Scientist: A phenylalanine on one helix of the endoribonuclease YbeY stands out at this site, beside a sheet with both hydrophobic and acidic side chains. We have a 90-residue minibinder against this gammaproteobacterial protein.

The target is: MLQVDINQQASLPDAIDESQLCAWIKSAYLEQQSPVAAEVSVAIVEPHTIQALNAEFREQEKPTNVLAFPAGDTAQGETRHLGDIVLCAAIIEREAMDQRKHSAFHWAHMAVHGMLHLQGYDHIEAGQAARMENLEIKLLAGLGIANPYSHELAN

The starting binder is: DRERRNAFRFAAMQLRLIFRHYGQKAEGPAESLDEAIAALPAADPRIGELLDEFRSVLRRLKRGEDSFDDLVAELNELLSAMRERMARLA

Structure prediction before any mutation:
């Protein structure tokens, strides 16, 4: 069972509420059958906040729209903390507009993306990127959301 | 108060990031700041003093004793001090 703790330092857009974001996060938790309870922290922040966190704690290989901070191993016999996801509302909304995507679909993609990072997936090498993207597509399809990478191989 | 709870949760997140980055590991997420602080290693007396100050801010937050802006300023000062101390220990 996954508990999702959402903390709005910046407001979610009108199209998204915490319940929806929570559902998208939970849908990306791959160990649903684990008997160990799990927790994840999600913060919604302003651009200067995510840039400061990125500058201090992460390498530039991570996008600034979302940061994922895996916690690693946790204490035995307790709730397992998966880590922290930081989402920048203004950047995510700007990206949805620029790419002509529905806001909710882009937010769902960012939520799934962050959760997969917490669970050990990454985009560093092409094979790893393909595996992560394919899983994102599958999980989003289960939510009724079209393939976010379908802006096409032709263009 | 939802706004105060959000400020506390964000401070707790930043504590986890500081400990993880500078070589300290916070035990899994807690349901309160008190639990998050209790999970942090207390290997250095100065870290223990800073954690006590976080607990004091938590108590005032729960009682509604200070203005929201004052609490945020205190949390940010404590986070900065913790960051500096952890960086020297790393």
């Amino acid at each position: 069972m996954l508990q999702v703790d959402i903390n709005q330092q910046a407001s979610l857009p009108d199209a998204i509420d915490e319940s929806q974001l929570c559902a998208w996060i939970k849908s990306a938790y791959l160990e649903q059958q684990s008997p160990v309870a799990a927790e994840v922290s999600v913060a919604i922040v302003e651009p200067h906040t995510i840039q400061a966190l990125n500058a201090e704690f992460r390498e530039q290989e991570k996008p600034t729209n979302v940061l994922a901070f895996p916690a690693g191993d946790t204490a035995q016999g307790e709730t397992r903390h998966l880590g922290d996801i930081v989402l920048c509302a203004a950047i995510i909304e700007r990206e949805a507009m620029d790419q002509r995507k529905h806001s909710a679909f882009h937010w769902a993609h960012m939520a799934v993306h962050g959760m997969l990072h917490l669970q050990g997936y990454d985009h560093i090498e092409a094979g790893q990127a393909a595996r992560m993207e394919n899983l994102e597509i599958k999980l989003l399809a289960g939510l009724g959301i079209a393939n976010p990478y379908s802006h096409e191989l032709a263009n | 108060d939802r706004e105060r709870r959000n400020a506390f949760r964000f401070a707790a997140m930043q504590l986890r990031l500081i400990f993880r980055h500078y070589g300290q590991k916070a035990e899994g997420p807690a349901e309160s700041l008190d639990e998050a602080i209790a999970a942090l290693p207390a290997a250095d007396p100065r870290i223990g003093e800073l954690l006590d100050e976080f607990r004091s801010v938590l108590r005032r937050l729960k009682r509604g004793e200070d203005s929201f802006d004052d609490l945020v300023a205190e949390l940010n000062e404590l986070l900065s001090a913790m960051r500096e101390r952890m960086a020297r220990l790393a």

How do they meet?

Colleague: Mainly through the binder's first helix, which runs from the target's Asn7 across the sheet to that phenylalanine, Phe57. Every structure and every effect on binding here comes from computational prediction, not measurement. Each mutant is built on the baseline, the best design so far, and compared with it. Substitutions are always in the binder.

Scientist: What happens with Arg16Phe and Glu31Asn?

Colleague: That mutant ranks far worse. Arg16, on the first helix, forms a salt bridge with the target's Asp84, hydrogen-bonds to Ser41 and rests against His81. Glu31, in a loop, sits near the like-charged target residue Glu39. The mutant cannot be placed reliably. Losing the salt bridge is a plausible cause, but the substitutions aren't separated.

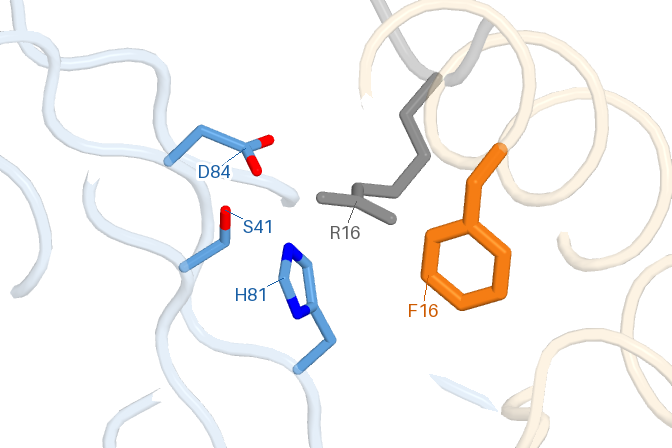
Arg16Phe, laid onto the baseline pose near the target's Ser41, His81 and Asp84, with the old side chain gray, the new one orange and target residues blue. Here and below, any dashes link polar atoms that lie close in one sampled model; the description keeps to bonds found in a majority of the models.

Scientist: And Arg20Trp with Tyr22Arg, further along that helix?

Colleague: It ranks about the same. Arg20 only grazes the target, whereas tryptophan lies against its Phe57, Arg58 and Phe69 and hydrogen-bonds to the Pro70 backbone. However, Arg22 gives up the tyrosine's hydrogen bond to target Glu56, and the binder shifts. Gains and losses may cancel, so the baseline stays.

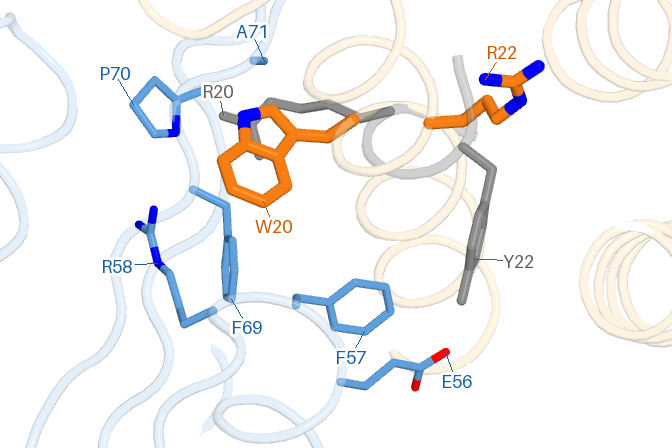
Arg20Trp and Tyr22Arg beside the target's Glu56, Phe57, Arg58, Phe69 and Pro70.

Scientist: What about Arg9Glu with Met13Phe?

Colleague: The pair is expected to reduce affinity. Both lie on the first helix, facing the sheet. Glutamate loses Arg9's salt bridge to target Asp5 and only brushes Asn7. Phe13 keeps methionine's contacts with target Asp84 and Val86 but trades Ala43 for Leu53. Either the reversed charge or the bulkier ring could be responsible.

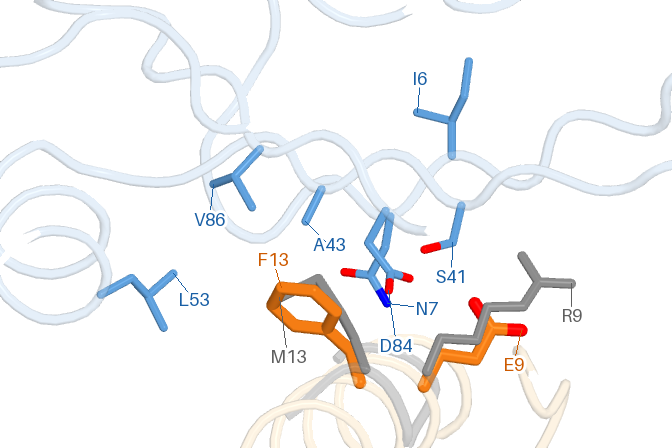
Met13Phe and Arg9Glu with the target's Asn7, Ala43, Leu53, Asp84 and Val86.

Scientist: How does Asp34Glu fare, on the second helix?

Colleague: Its rank is essentially unchanged, and it isn't kept. Neither acid makes a lasting contact with the target in this comparison.

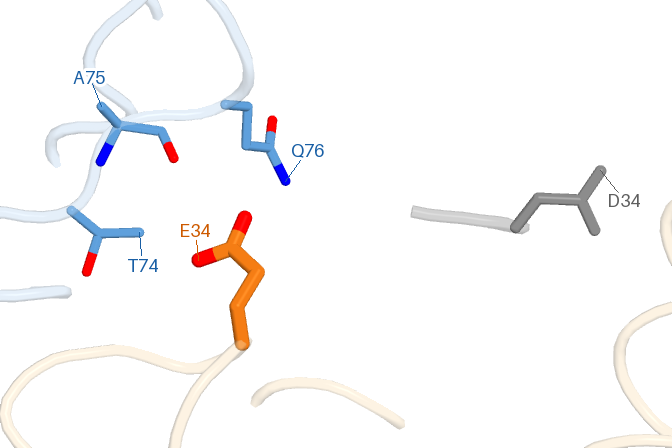
Asp34Glu near the target's Thr74, Ala75 and Gln76, with the old binder laid onto the new pose.

Scientist: And Asn6Asp, near the start of the first helix?

Colleague: It ranks better and becomes the baseline. Asparagine touches target Asn7 and makes a backbone hydrogen bond with it. Aspartate stays against Asn7 but bonds to the Gln8 backbone and to Gln9. The binder's Arg5 also gains a bond to the target's Ile6 backbone and a salt bridge with Glu18. This network seems to outweigh placing an acid near Glu18.

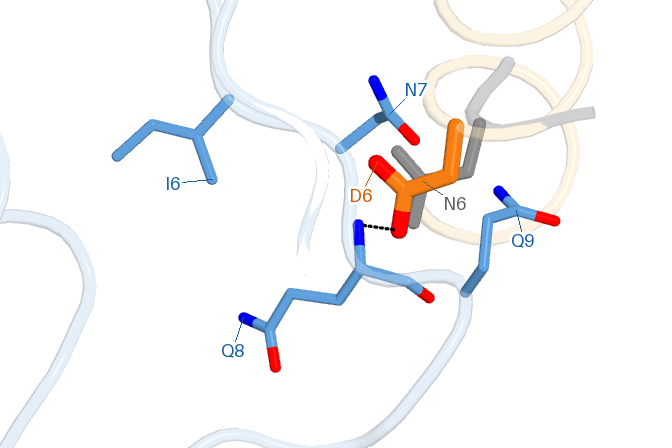
Asn6Asp beside the target's Ile6, Asn7, Gln8 and Gln9.

Scientist: What does Arg9Ser do together with Arg20Phe?

Colleague: This mutant is expected to enhance affinity, and both substitutions carry forward. Serine replaces the salt bridge to target Asp5 with a hydrogen bond and still touches Asn7. Phe20 gives up arginine's contacts with target Pro70 and Ala71 to lie against Phe69, a natural partner for an aromatic ring. The binder shifts, bringing its Ile18 onto target Phe57, while Arg5 loses its new bonds. Neither substitution can take the credit alone.

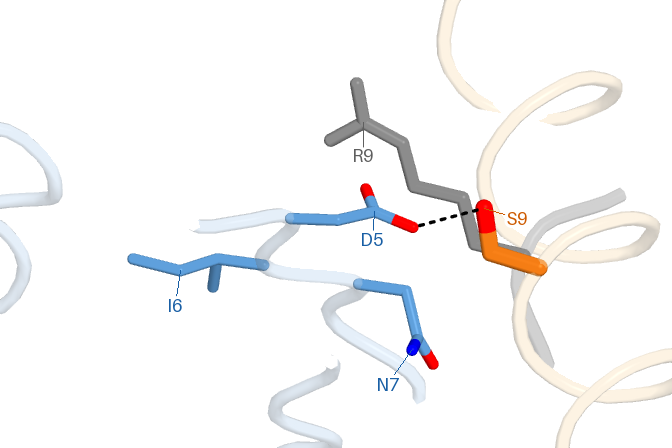
Arg9Ser with the target's Asp5, Ile6 and Asn7.

Scientist: Next, Phe10Ala with Glu31Leu?

Colleague: It ranks far worse. Phe10, on the first helix, nestles among the target's Gln9, Ala43, Val45 and Thr49, and alanine reaches only Gln9. The binder's Asp6 also loses its hydrogen bonds. Position 31 goes from grazing target Pro70 to no stable contact, so the missing ring is the likelier cause.

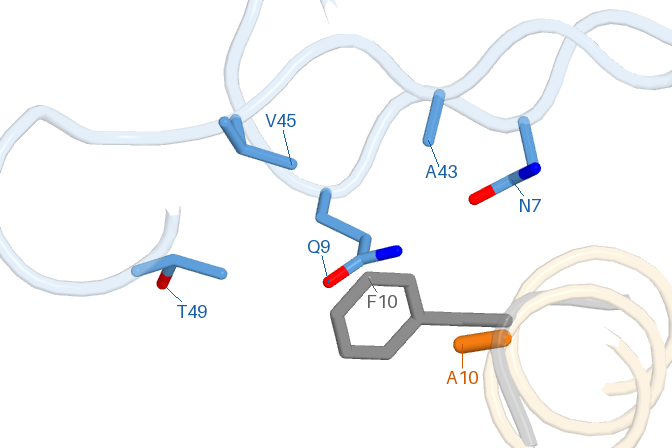
Phe10Ala among the target's Asn7, Gln9, Ala43, Val45 and Thr49.

Scientist: And Phe10Ile alone?

Colleague: A large reduction in affinity is predicted. Isoleucine touches target Asn7, Gln9 and Ala43 but misses Val45 and Thr49. Being hydrophobic is apparently not enough here, and the ring's reach and flat shape seem to matter.

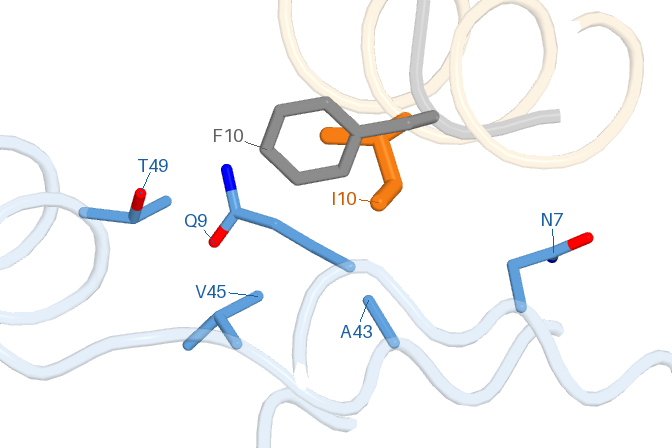
Phe10Ile among the target's Asn7, Gln9, Ala43, Val45 and Thr49.

Scientist: What of Phe10Tyr with Phe20Asp?

Colleague: That ranks far worse too. No trustworthy arrangement emerges, so there are no new contacts to read. Tyrosine adds a hydroxyl to the ring that sits by target Val45, and aspartate puts a charge where a ring meets target Phe69. Either could be costly.

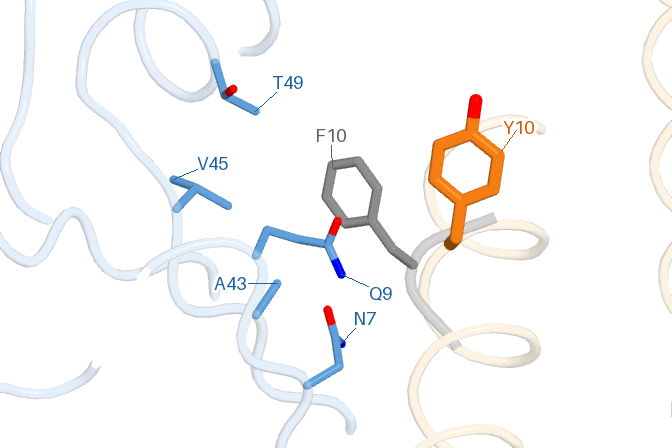
Phe10Tyr, laid onto the baseline pose by the target's Asn7, Gln9, Ala43, Val45 and Thr49.

Scientist: How about Leu17Glu and Lys62Arg?

Colleague: They are expected to reduce affinity sharply, and the binder's position is again uncertain. Leu17, on the first helix, sits against the target's Phe57 and Phe69, while Lys62, on the third, only skims target Thr79. I suspect the cost lies in burying a carboxylate against those rings.

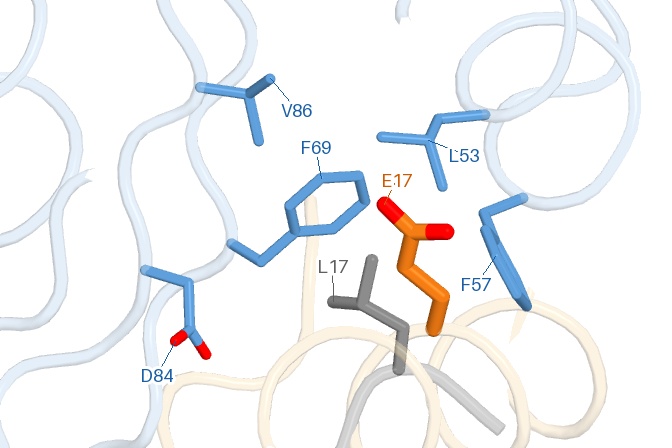
Leu17Glu, laid onto the baseline pose near the target's Leu53, Phe57, Phe69, Asp84 and Val86.

Scientist: And Leu17Met with Asp66Gly?

Colleague: This one ranks better, and the pair joins the baseline. Methionine keeps both target phenylalanines and also reaches Leu53, perhaps because its unbranched, flexible chain extends further into the patch. Position 66, in a loop, has no persistent target contact either way. The contacts point to methionine, though a contribution from glycine can't be excluded.

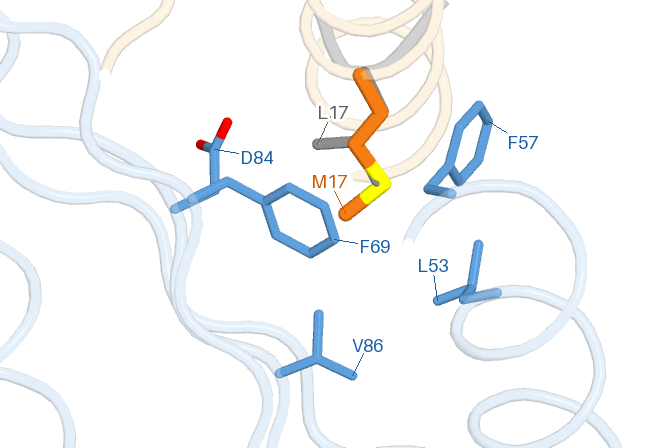
Leu17Met with the target's Leu53, Phe57, Phe69, Asp84 and Val86.

Scientist: What follows from Met17Ile with Arg55Glu?

Colleague: The mutant ranks far worse. Isoleucine retains target Phe57 and Phe69 but loses Leu53, and the binder's His21 no longer bonds to the target's Glu56 backbone. On the third helix, Arg55 has no regular partner, and glutamate only grazes target Ala75.

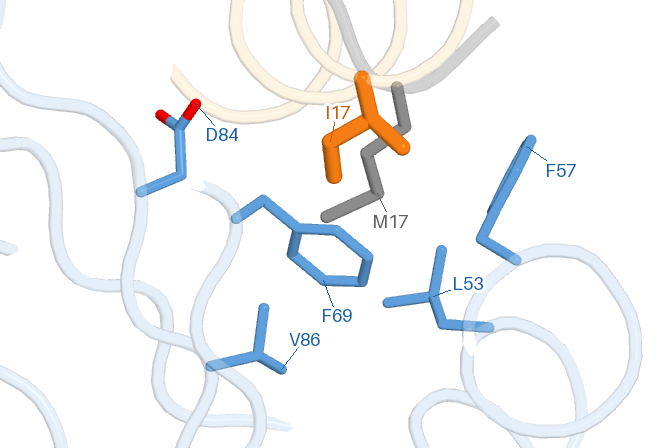
Met17Ile, from the mutant with Arg55Glu, near the target's Leu53, Phe57, Phe69, Asp84 and Val86.

Scientist: And Met17Ile by itself?

Colleague: Alone, it is still expected to reduce affinity greatly, so the drop doesn't require Arg55Glu. The contact with target Leu53 and the bond from binder His21 disappear again. The binder's Asp34, which in this baseline meets the target's loop at Gly72 and Asp73, loses those contacts too.

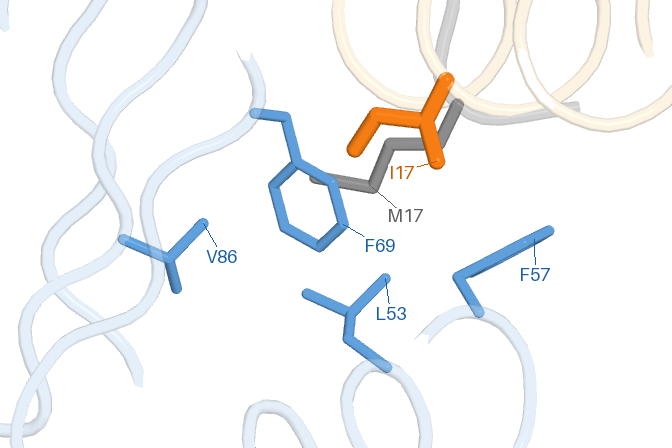
Met17Ile alone, near the target's Leu53, Phe57, Phe69 and Val86.

Scientist: What if Met17Ile comes with Gly28Pro?

Colleague: Then it ranks about level with the baseline, which stays. Ile17 still misses target Leu53, and His21 still loses its bond, so those losses are not always decisive. Neither glycine nor proline at loop position 28 holds a target contact, but the binder's Phe20 and Leu33 gain contacts with target Ala71. Proline may compensate by stiffening the loop, although the contacts don't establish that.

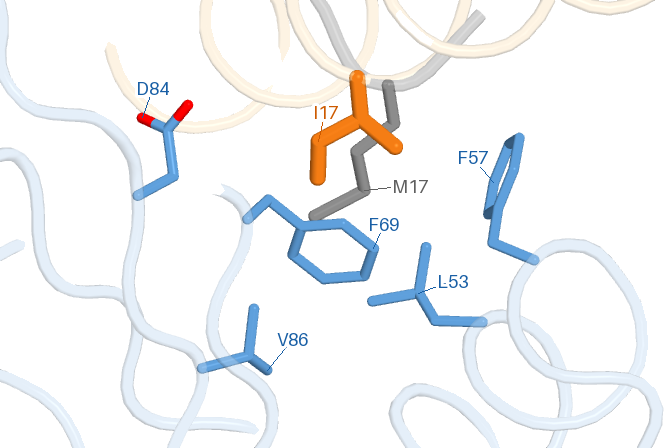
Met17Ile, from the mutant with Gly28Pro, near the target's Leu53, Phe57, Phe69, Asp84 and Val86.

Scientist: And Arg83Lys, on the fourth helix?

Colleague: It ranks worse. Arginine forms a salt bridge with target Glu56, while lysine, despite the same charge, finds no stable partner. Arginine's longer reach and broad guanidinium group probably suit that gap.

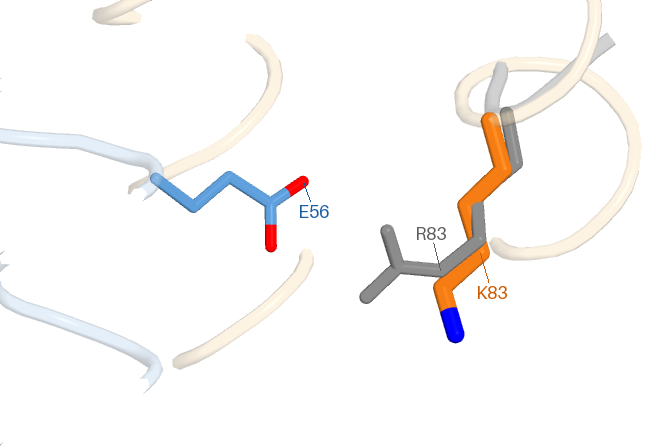
Arg83Lys beside the target's Glu56.

Scientist: Which design comes out best overall?

Colleague: The one carrying Asn6Asp, Arg9Ser, Leu17Met, Arg20Phe and Asp66Gly. It ranks far better than the start, and its interface is predicted with confidence.

Its sequence is: DRERRDAFSFAAMQLRMIFFHYGQKAEGPAESLDEAIAALPAADPRIGELLDEFRSVLRRLKRGEGSFDDLVAELNELLSAMRERMARLA

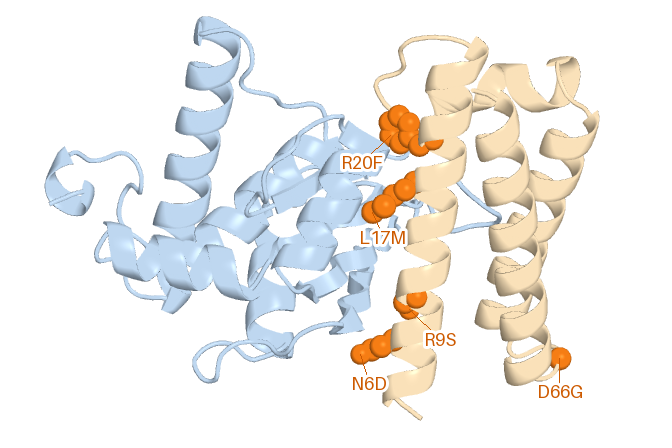
The final complex, with the target pale blue, the binder pale orange and side chains that differ from the start as orange spheres.

Scientist: So what does this target want from a binder?

Colleague: The predictions favor a helix with a hydrophobic middle and polar anchors around it. Binder position 10 prefers phenylalanine, reaching target Val45 and Thr49. Met13 covers the sheet around target Ala43, Met17 spans Leu53, Phe57 and Phe69, and Phe20 adds a ring against Phe69 and Pro70.

Around that core, they favor Asp6 and Ser9 for hydrogen bonds to target Gln8 and Asp5, Arg16 against target Asp84, and Arg83 against target Glu56. The binder's residues 32 to 34 also line the target's loop from Pro70 to Thr74.

They disfavor smaller side chains at binder position 10, lysine at 83, and isoleucine at 17 unless Pro28 accompanies it. Acids at 9, 17 or 20, phenylalanine at 13 or 16 and tyrosine at 10 also look risky, though each appears only alongside another substitution.